# Minibinder mutations against a DUF285 domain-containing protein

Target, a DUF285 domain-containing protein from environmental samples: MLGIDLYDMFHIVNDTTTLKPTTKKNTMYSFDVYQGLYYQCSKNIYIGTFDIPYKDLWTIQFKVNSDQCSVYLDDTLVSTFSLANLTQHKLQYEEDKYADQQWFLWREAKQEYESYIMEHKSTLYDPQIKYSIDQLVPDYPTYNKLMEKFERAEQLCYIEDITIDEYKLALKEIDAFVSPIIRNIVVKHT

Starting binder: MIKFVVMLKQDLNGNYYILISPSDDDDDDDDDDDDDDFPREFSKAAMKAMRKFRKLREREEARR

Predicted starting complex, target first:
């Protein structure tokens, strides 16, 4: 199964972006378009939705003037959205700017933690890794203890009240537990 | 159906930038056989794009 390849998720308006969609034949891509200053998208202004039907490859382009955003697929206009007046939005954003920056830092810390947990958990499901860990210390079950630690660590990802510092501390703590074990199996395995 | 969010951002000079990210509202279970979630590389790419925009905004604010 082929995934979707985005060239870059940061684009200059009026540039051409190539979107290589998945090869799933009944998959449609839907894009909800927001306008605004917030990192947290739910606080921006929704201005429209457009859908891209299945195709092996197409080029998407956004063209913006003072009043409209126009979307082209393979040089064909497929959608036009009226731009919102941002006067009140900009005033509100100045009041919310610090909170929005903290939200972004929180989202970033959460993403780093989740990625660490999922990548290492996936590695631990490798039978060769399990075998190597089981050979390290025959007098206690290091593999089972490690899996239990990761499953508890994963539960943190579903709690909404975790702070930036708590994510960073949790990441540091799980890494301190895991890294010596992984380092030992790499040295002995080679 | 695979859902994305497009954020149309404006800088201090009136230029517009496009940020594309995976949608958090994705309880649509279409025919992605072994894909558990929206691919993590898209979430990483979206976070990287947001950091690029933050740096651009900081540079523009410093210039006035």
């Amino acid at each position: 199964m082929l995934g979707i390849d985005l060239y870059d998720m940061f684009h200059i308006v009026n540039d051409t972006t190539t979107l290589k969609p998945t090869t799933k034949k009944n998959t449609m891509y839907s894009f909800d378009v927001y306008q605004g200053l917030y990192y947290q998208c739910s606080k921006n202004i929704y201005i429209g939705t457009f859908d891209i039907p299945y195709k092996d490859l197409w080029t998407i382009q956004f063209k913006v003037n003072s009043d409209q955003c126009s979307v082209y697929l393979d040089d064909t206009l497929v959608s036009t959205f009226s731009l919102a007046n941002l006067t009140q939005h900009k005033l509100q954003y100045e009041e919310d700017k610090y909170a929005d920056q903290q939200w972004f830092l929180w989202r970033e810390a959460k993403q780093e933690y989740e990625s660490y947990i999922m990548e290492h958990k996936s590695t631990l499901y490798d039978p060769q890794i399990k075998y190597s860990i089981d050979q390290l210390v025959p007098d206690y079950p290091t593999y089972n203890k490690l899996m239990e630690k990761f499953e508890r660590a994963e539960q943190l990802c579903y709690i909404e009240d975790i702070t930036i510092d708590e994510y960073k501390l949790a990441l540091k703590e799980i890494d301190a537990f895991v890294s010596p074990i992984i380092r030992n199996i790499v040295v002995k395995h080679t | 159906m695979i859902k994305f969010v497009v954020m149309l951002k404006q800088d201090l000079n009136g230029n517009y930038y496009i940020l594309i990210s995976p949608s958090d509202d994705d309880d649509d279970d279409d025919d992605d056989d072994d894909d558990d979630d929206f691919p993590r590389e898209f979430s990483k790419a979206a976070m990287k794009a947001m950091r690029k925009f933050r740096k651009l905004r900081e540079r523009e604010e410093a210039r006035r």

All structures and binding changes described here were computational predictions, not experimental observations.

## Trial 1: F4W, M7Y, Y16I, R54M

On the binder's strands, F4 contacted target Y29 and F31, M7 met C41, and Y16 met V13 and V64. Helical R54 lay against target Y39 and F104. The mutant was predicted to underperform its parent, the starting binder. It had no reliable pose to explain the decline.

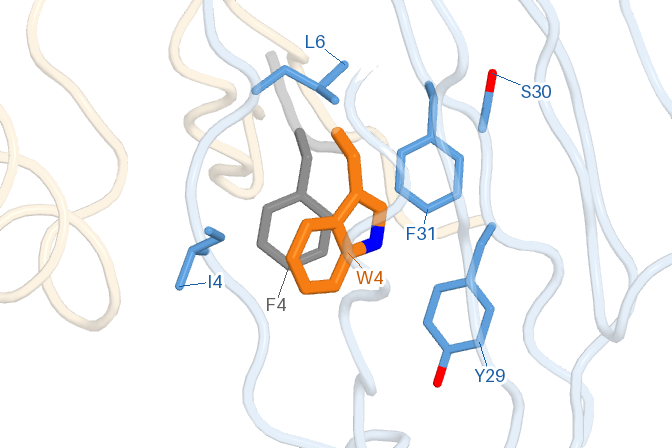
F4W near target Y29 and F31, with the old side chain gray, the new one orange and target residues blue. Only one of the repeated predictions is pictured each time, with dashes for its possible hydrogen bonds; the text follows the consensus of the predictions, so the two can differ.

## Trial 2: K9Y, Q10N, L19T

Binder K9 hydrogen-bonded to the backbone of target L37 and Y38, Q10 grazed L37, and L19 touched F10. Predicted affinity was maintained, and the parent was kept. Y9 rested on target L37, while N10 and T19 made only marginal contact. The lysine's hydrogen bonds therefore seemed replaceable.

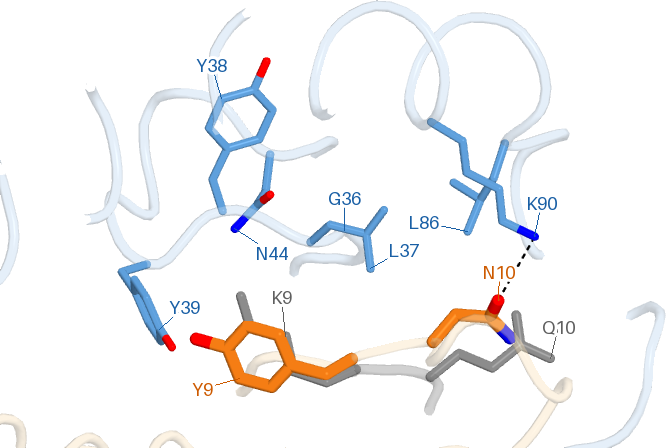
K9Y and Q10N near target G36, L37 and Y38.

## Trial 3: M1F, Y17F, F42Y, K44R

Binder M1 touched target M28 and S30, Y17 touched F10 and I12, F42 met M9, and K44 formed a salt bridge with E119. The mutations were expected to weaken binding. Although they were mostly conservative, no dependable pose emerged, and the cause remained unclear.

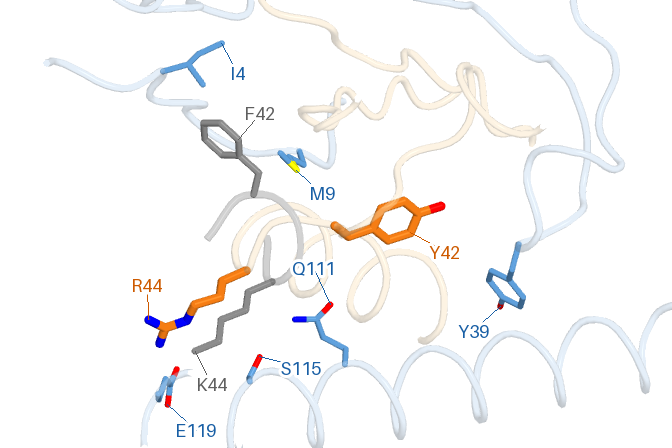
F42Y and K44R, overlaid on the parent's pose, near target M9 and E119.

## Trial 4: A49Y, R51H

In the binder helix, A49 sat against target M9 and F10, while R51 lay on F104 and paired with E108. Modelled affinity was lowered. The pose was uncertain, but tyrosine may have crowded a site suited to alanine.

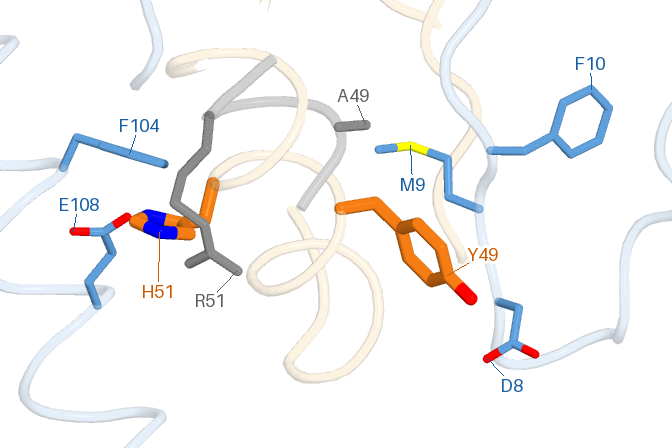
A49Y and R51H near target M9, F10, F104 and E108.

## Trial 5: D31F, D32F, R51G

Binder loop residues D31 and D32 had no steady target contact, whereas R51 held its salt bridge to target E108. Predicted affinity was essentially unaltered, so the parent stayed. Both phenylalanines reached target Y158, and F32 also met I117, M118, E154 and C157, but G51 lost the bridge. Gains and losses may have cancelled.

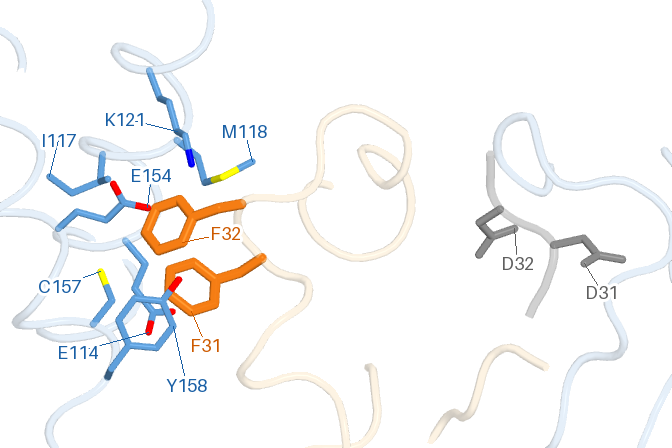
D31F and D32F near target I117, M118 and Y158, with the old binder overlaid on the new pose.

## Trial 6: I18V, R54Y

Binder I18 contacted target H11, V13 and F62 from the second strand, and R54 lay against Y39 and F104. This binder was predicted to outperform the parent and replaced it. V18 kept target V13, F62 and the backbone bond to H11, while Y54 kept both aromatic partners. A ring plausibly suited that aromatic surface better than arginine, although neither mutation was tested alone.

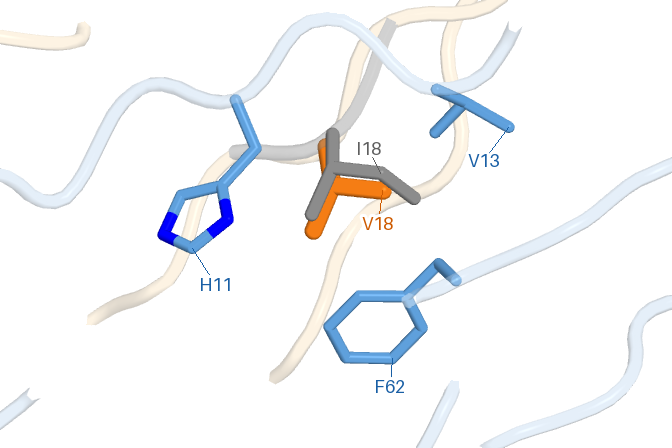
I18V near target H11, V13 and F62.

## Trial 7: K3E, L19V, E41L, A49H

Binder K3 and E41 only brushed target S30 and Y7, respectively. L19 touched target F10, and A49 touched M9 and F10. Computed affinity worsened sharply. No reliable pose was obtained, though enlarging A49 was again a possible cause.

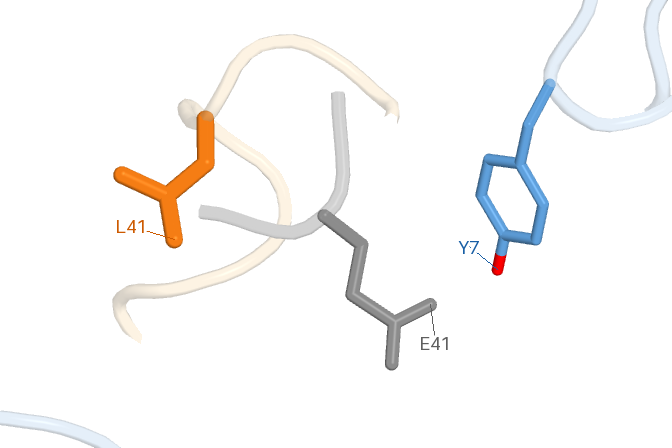
E41L, overlaid on the parent's pose, near target Y7.

## Trial 8: I2V, A46S, E58K

Binder I2 touched target T27 and Y29 and paired with the backbone of M28 and S30. A46 grazed target M9, and E58 had no steady partner. The model suggested weaker binding. All three positions kept their contact patterns, leaving the loss unexplained.

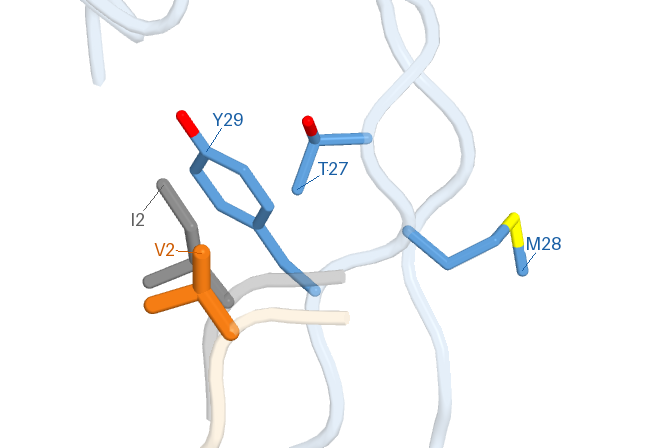
I2V near target T27, M28 and Y29.

## Trial 9: K9L, D28P, F42V

Binder K9 hydrogen-bonded to the backbone of target Y38, F42 touched M9, and loop residue D28 had no steady contact. Predicted affinity was raised, and this mutant became the parent. L9 made only light contact, P28 stayed free, and V42 met target L2. Binder Q10 gained a backbone bond to target G36, so extended strand pairing may have contributed.

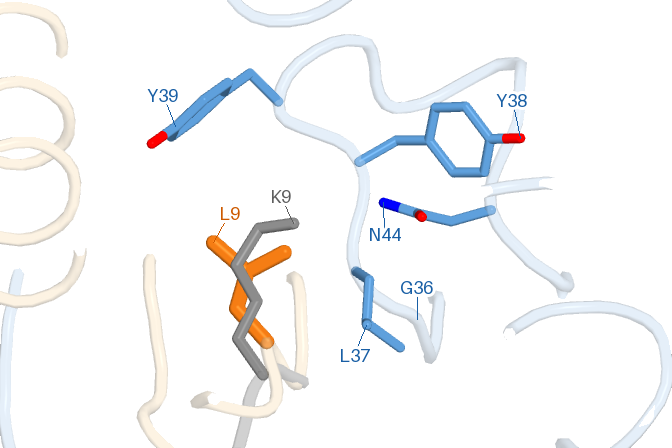
K9L near target G36, L37, Y38 and N44.

## Trial 10: F4I, P39K, A49K, R57G

Binder F4 touched target I4 and F31, P39 touched M1, and A49 met M9 and F10. R57 hydrogen-bonded to target Y93 and the L37 backbone. Modelled affinity was severely compromised. Binder I4 kept target F31, and K49 formed a salt bridge with D8, but K39 and G57 had no steady partners. The new bridge apparently could not offset the losses.

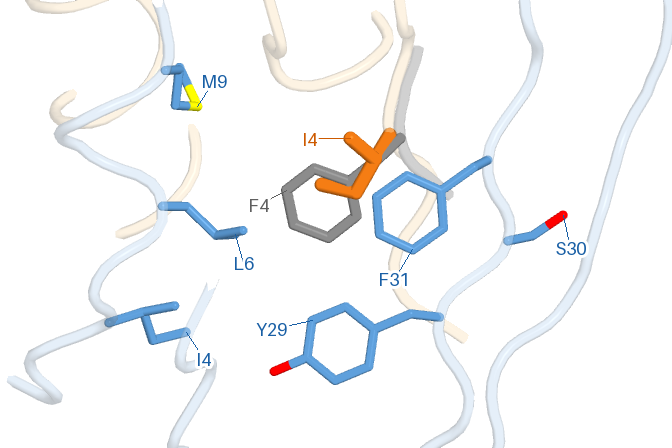
F4I near target I4, Y29 and F31.

## Trial 11: M1E, Y17D, M50Q

Binder M1 contacted target M28 and S30, Y17 contacted F10 and I12, and M50 contacted Y39 and F104. The mutant was predicted to fall far below the parent. The pose shifted: E1 came near the like-charged target D51, D17 lost F10, and Q50 lost F104. New hydrogen bonds to target S30 and Y39 probably did not repay the repulsion and lost nonpolar packing.

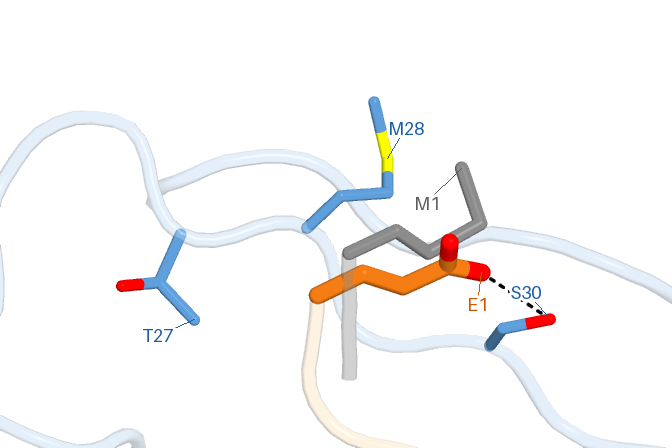
M1E near target T27, M28 and S30.

## Trial 12: Y16G, A45K, A49R, E61I

Binder Y16 touched target V13 and V64 and hydrogen-bonded to Q35. A45 met target L6, A49 met M9 and F10, and E61 paired with K97. Predicted affinity dropped steeply. In a shifted pose, G16 kept only its backbone bond, K45 lost contact, R49 kept only target F10, and I61 touched K97 and Y98 without a salt bridge. Losing the tyrosine and replacing alanines with long, charged residues were both plausible causes.

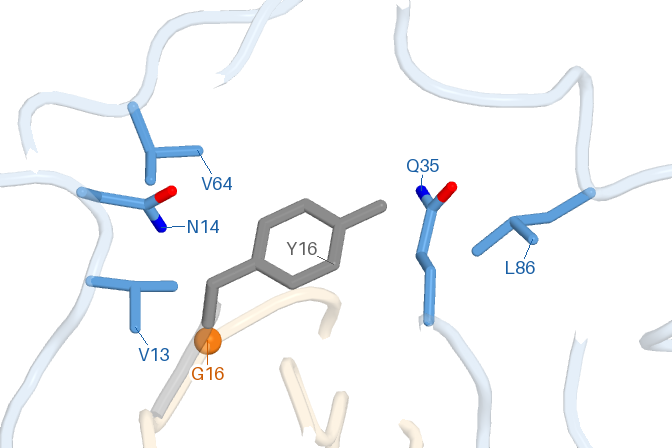
Y16G near target V13, Q35 and V64.

## Trial 13: F53N, Y54H

Binder F53 lay against target F10 and Y39, and Y54 against Y39, F104 and L105. Binding was expected to be much weaker. The pose moved, and both new residues hydrogen-bonded to target Y39, but N53 lost F10 and H54 exchanged L105 for Q101. This patch seemed to favor broad hydrophobic contact over smaller polar groups.

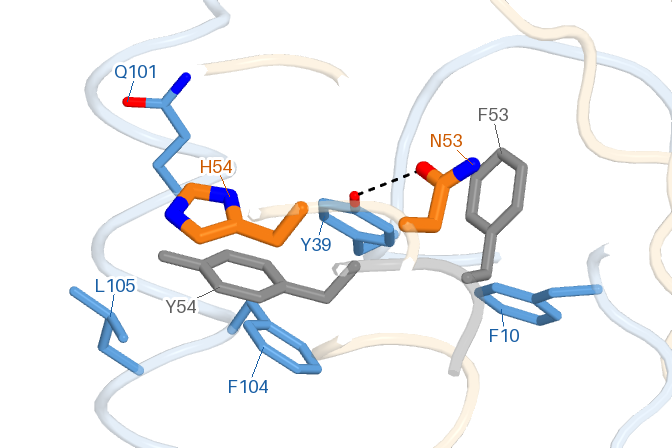
F53N and Y54H near target F10, Y39, F104 and L105.

## Trial 14: L9A, L19D, Y54L

Binder L9 lightly touched the target loop around L37, L19 met F10, and Y54 covered Y39, F104 and L105. Computed affinity was greatly lowered, and no pose was reliable. Placing a charge beside target F10 or removing the binder's tyrosine ring could each have been costly.

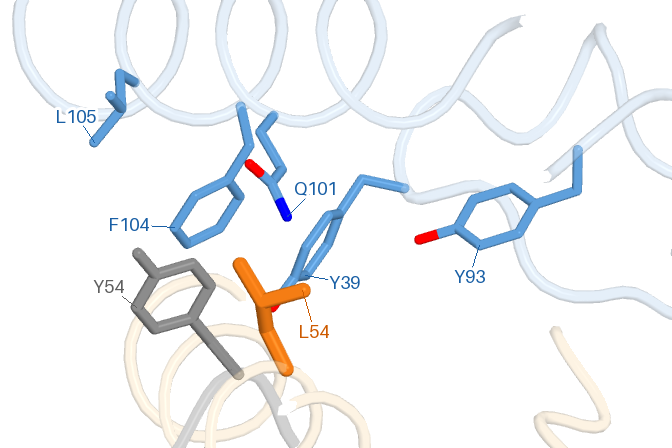
Y54L near target Y39, F104 and L105.

## Trial 15: V18L, E41F, K44N

Binder V18 touched target H11, V13 and F62, E41 had no steady partner, and K44 paired with E119. Predicted affinity was compromised. L18 kept only target F62 and lost the backbone bond to H11. F41 remained free, and N44 traded the salt bridge for a hydrogen bond to target S115. Leucine may have suited this strand less than β-branched valine.

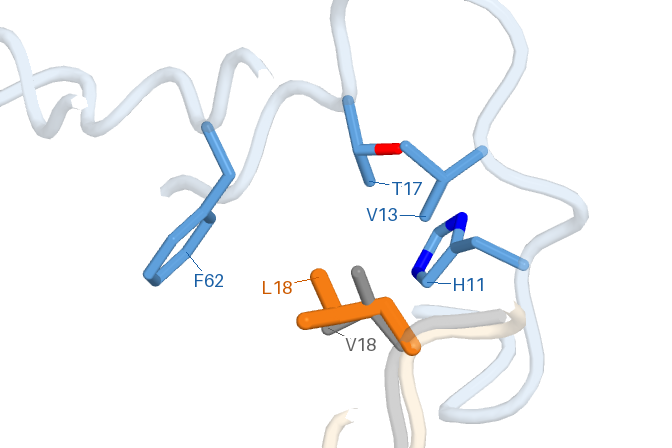
V18L near target H11, V13 and F62.

## Trial 16: I2V, F4L, N13K, Y17H

Binder I2 touched target Y29, F4 touched I4 and F31, and Y17 touched F10 and I12, while loop residue N13 had no steady contact. The mutant was predicted to outperform the parent and was carried forward. V2 and L4 preserved the strand pairing and their contacts with target Y29 and F31. H17 met target H11, and K13 stayed free. The contacts did not clearly explain the gain, and I2V had also appeared in the unfavorable trial 8.

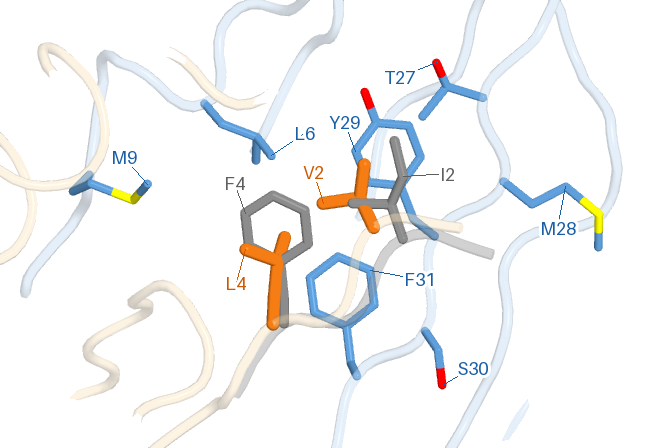
F4L and I2V near target M28, Y29, S30 and F31.

## Trial 17: F38L, R40K, E41L, F53W

Binder F38 grazed target I4 and Y29, R40 lay against M118 and E119, E41 was free, and F53 touched Y39. Modelled affinity worsened. L38 met target I4, L41 brushed L6, and W53 added F10, but K40 had no steady contact. Losing the arginine's packing may have outweighed those additions.

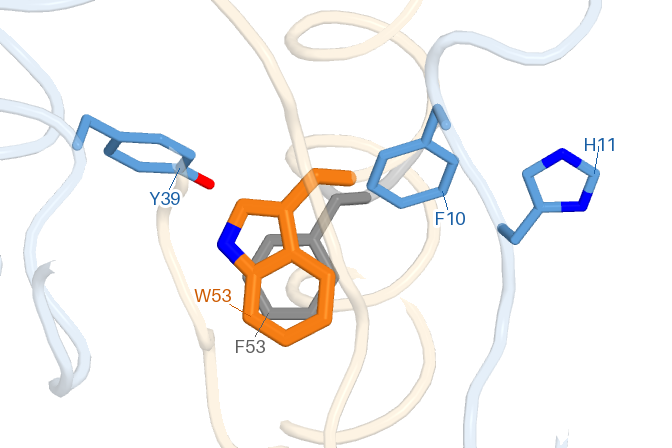
F53W near target F10, H11 and Y39.

## Resulting design

The best design came from trial 16 and carried I2V, F4L, K9L, N13K, Y17H, V18 in place of isoleucine, D28P, F42V and R54Y. It was predicted to bind far better than the starting binder, with a confidently modelled interface.

Final binder: MVKLVVMLLQDLKGNYHVLISPSDDDDPDDDDDDDDDFPREVSKAAMKAMRKFYKLREREEARR

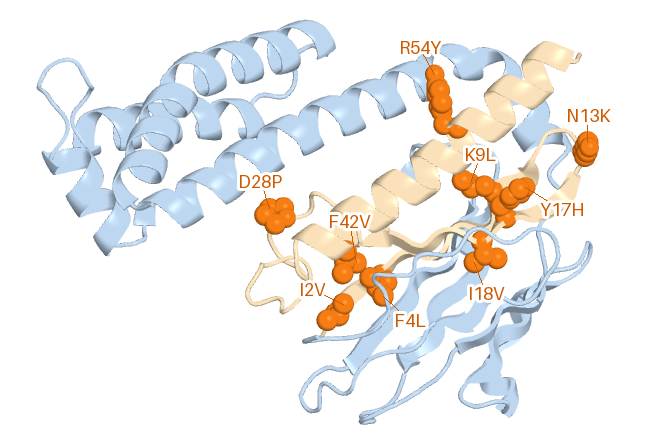
The final complex, with the target pale blue, the binder pale orange and side chains differing from the start as orange spheres.

## What the predictions favored

Mutations were always combined, so these preferences were inferences. The predictions favored a first binder strand paired with the backbone of target M28 to G36, with aliphatic V2, L4, V6 and L8 facing Y29, F31 and V33. On the second strand, they favored tyrosine at position 16 against target Q35 and V64, and compact valine at 18 against F62.

In the binder helix, they favored M47, M50, F53 and especially tyrosine at 54 over the target surface formed by Y39 and F104. Charged residues flanked this patch: binder R40 and K44 at target E119, R57 at Y93 and L37, and E61 at K97.

The predictions disfavored enlarging binder A49, as every such variant fared worse. They also disfavored sets that put acids at binder positions 1, 17 or 19, or traded the helix's hydrophobic packing for hydrogen bonds.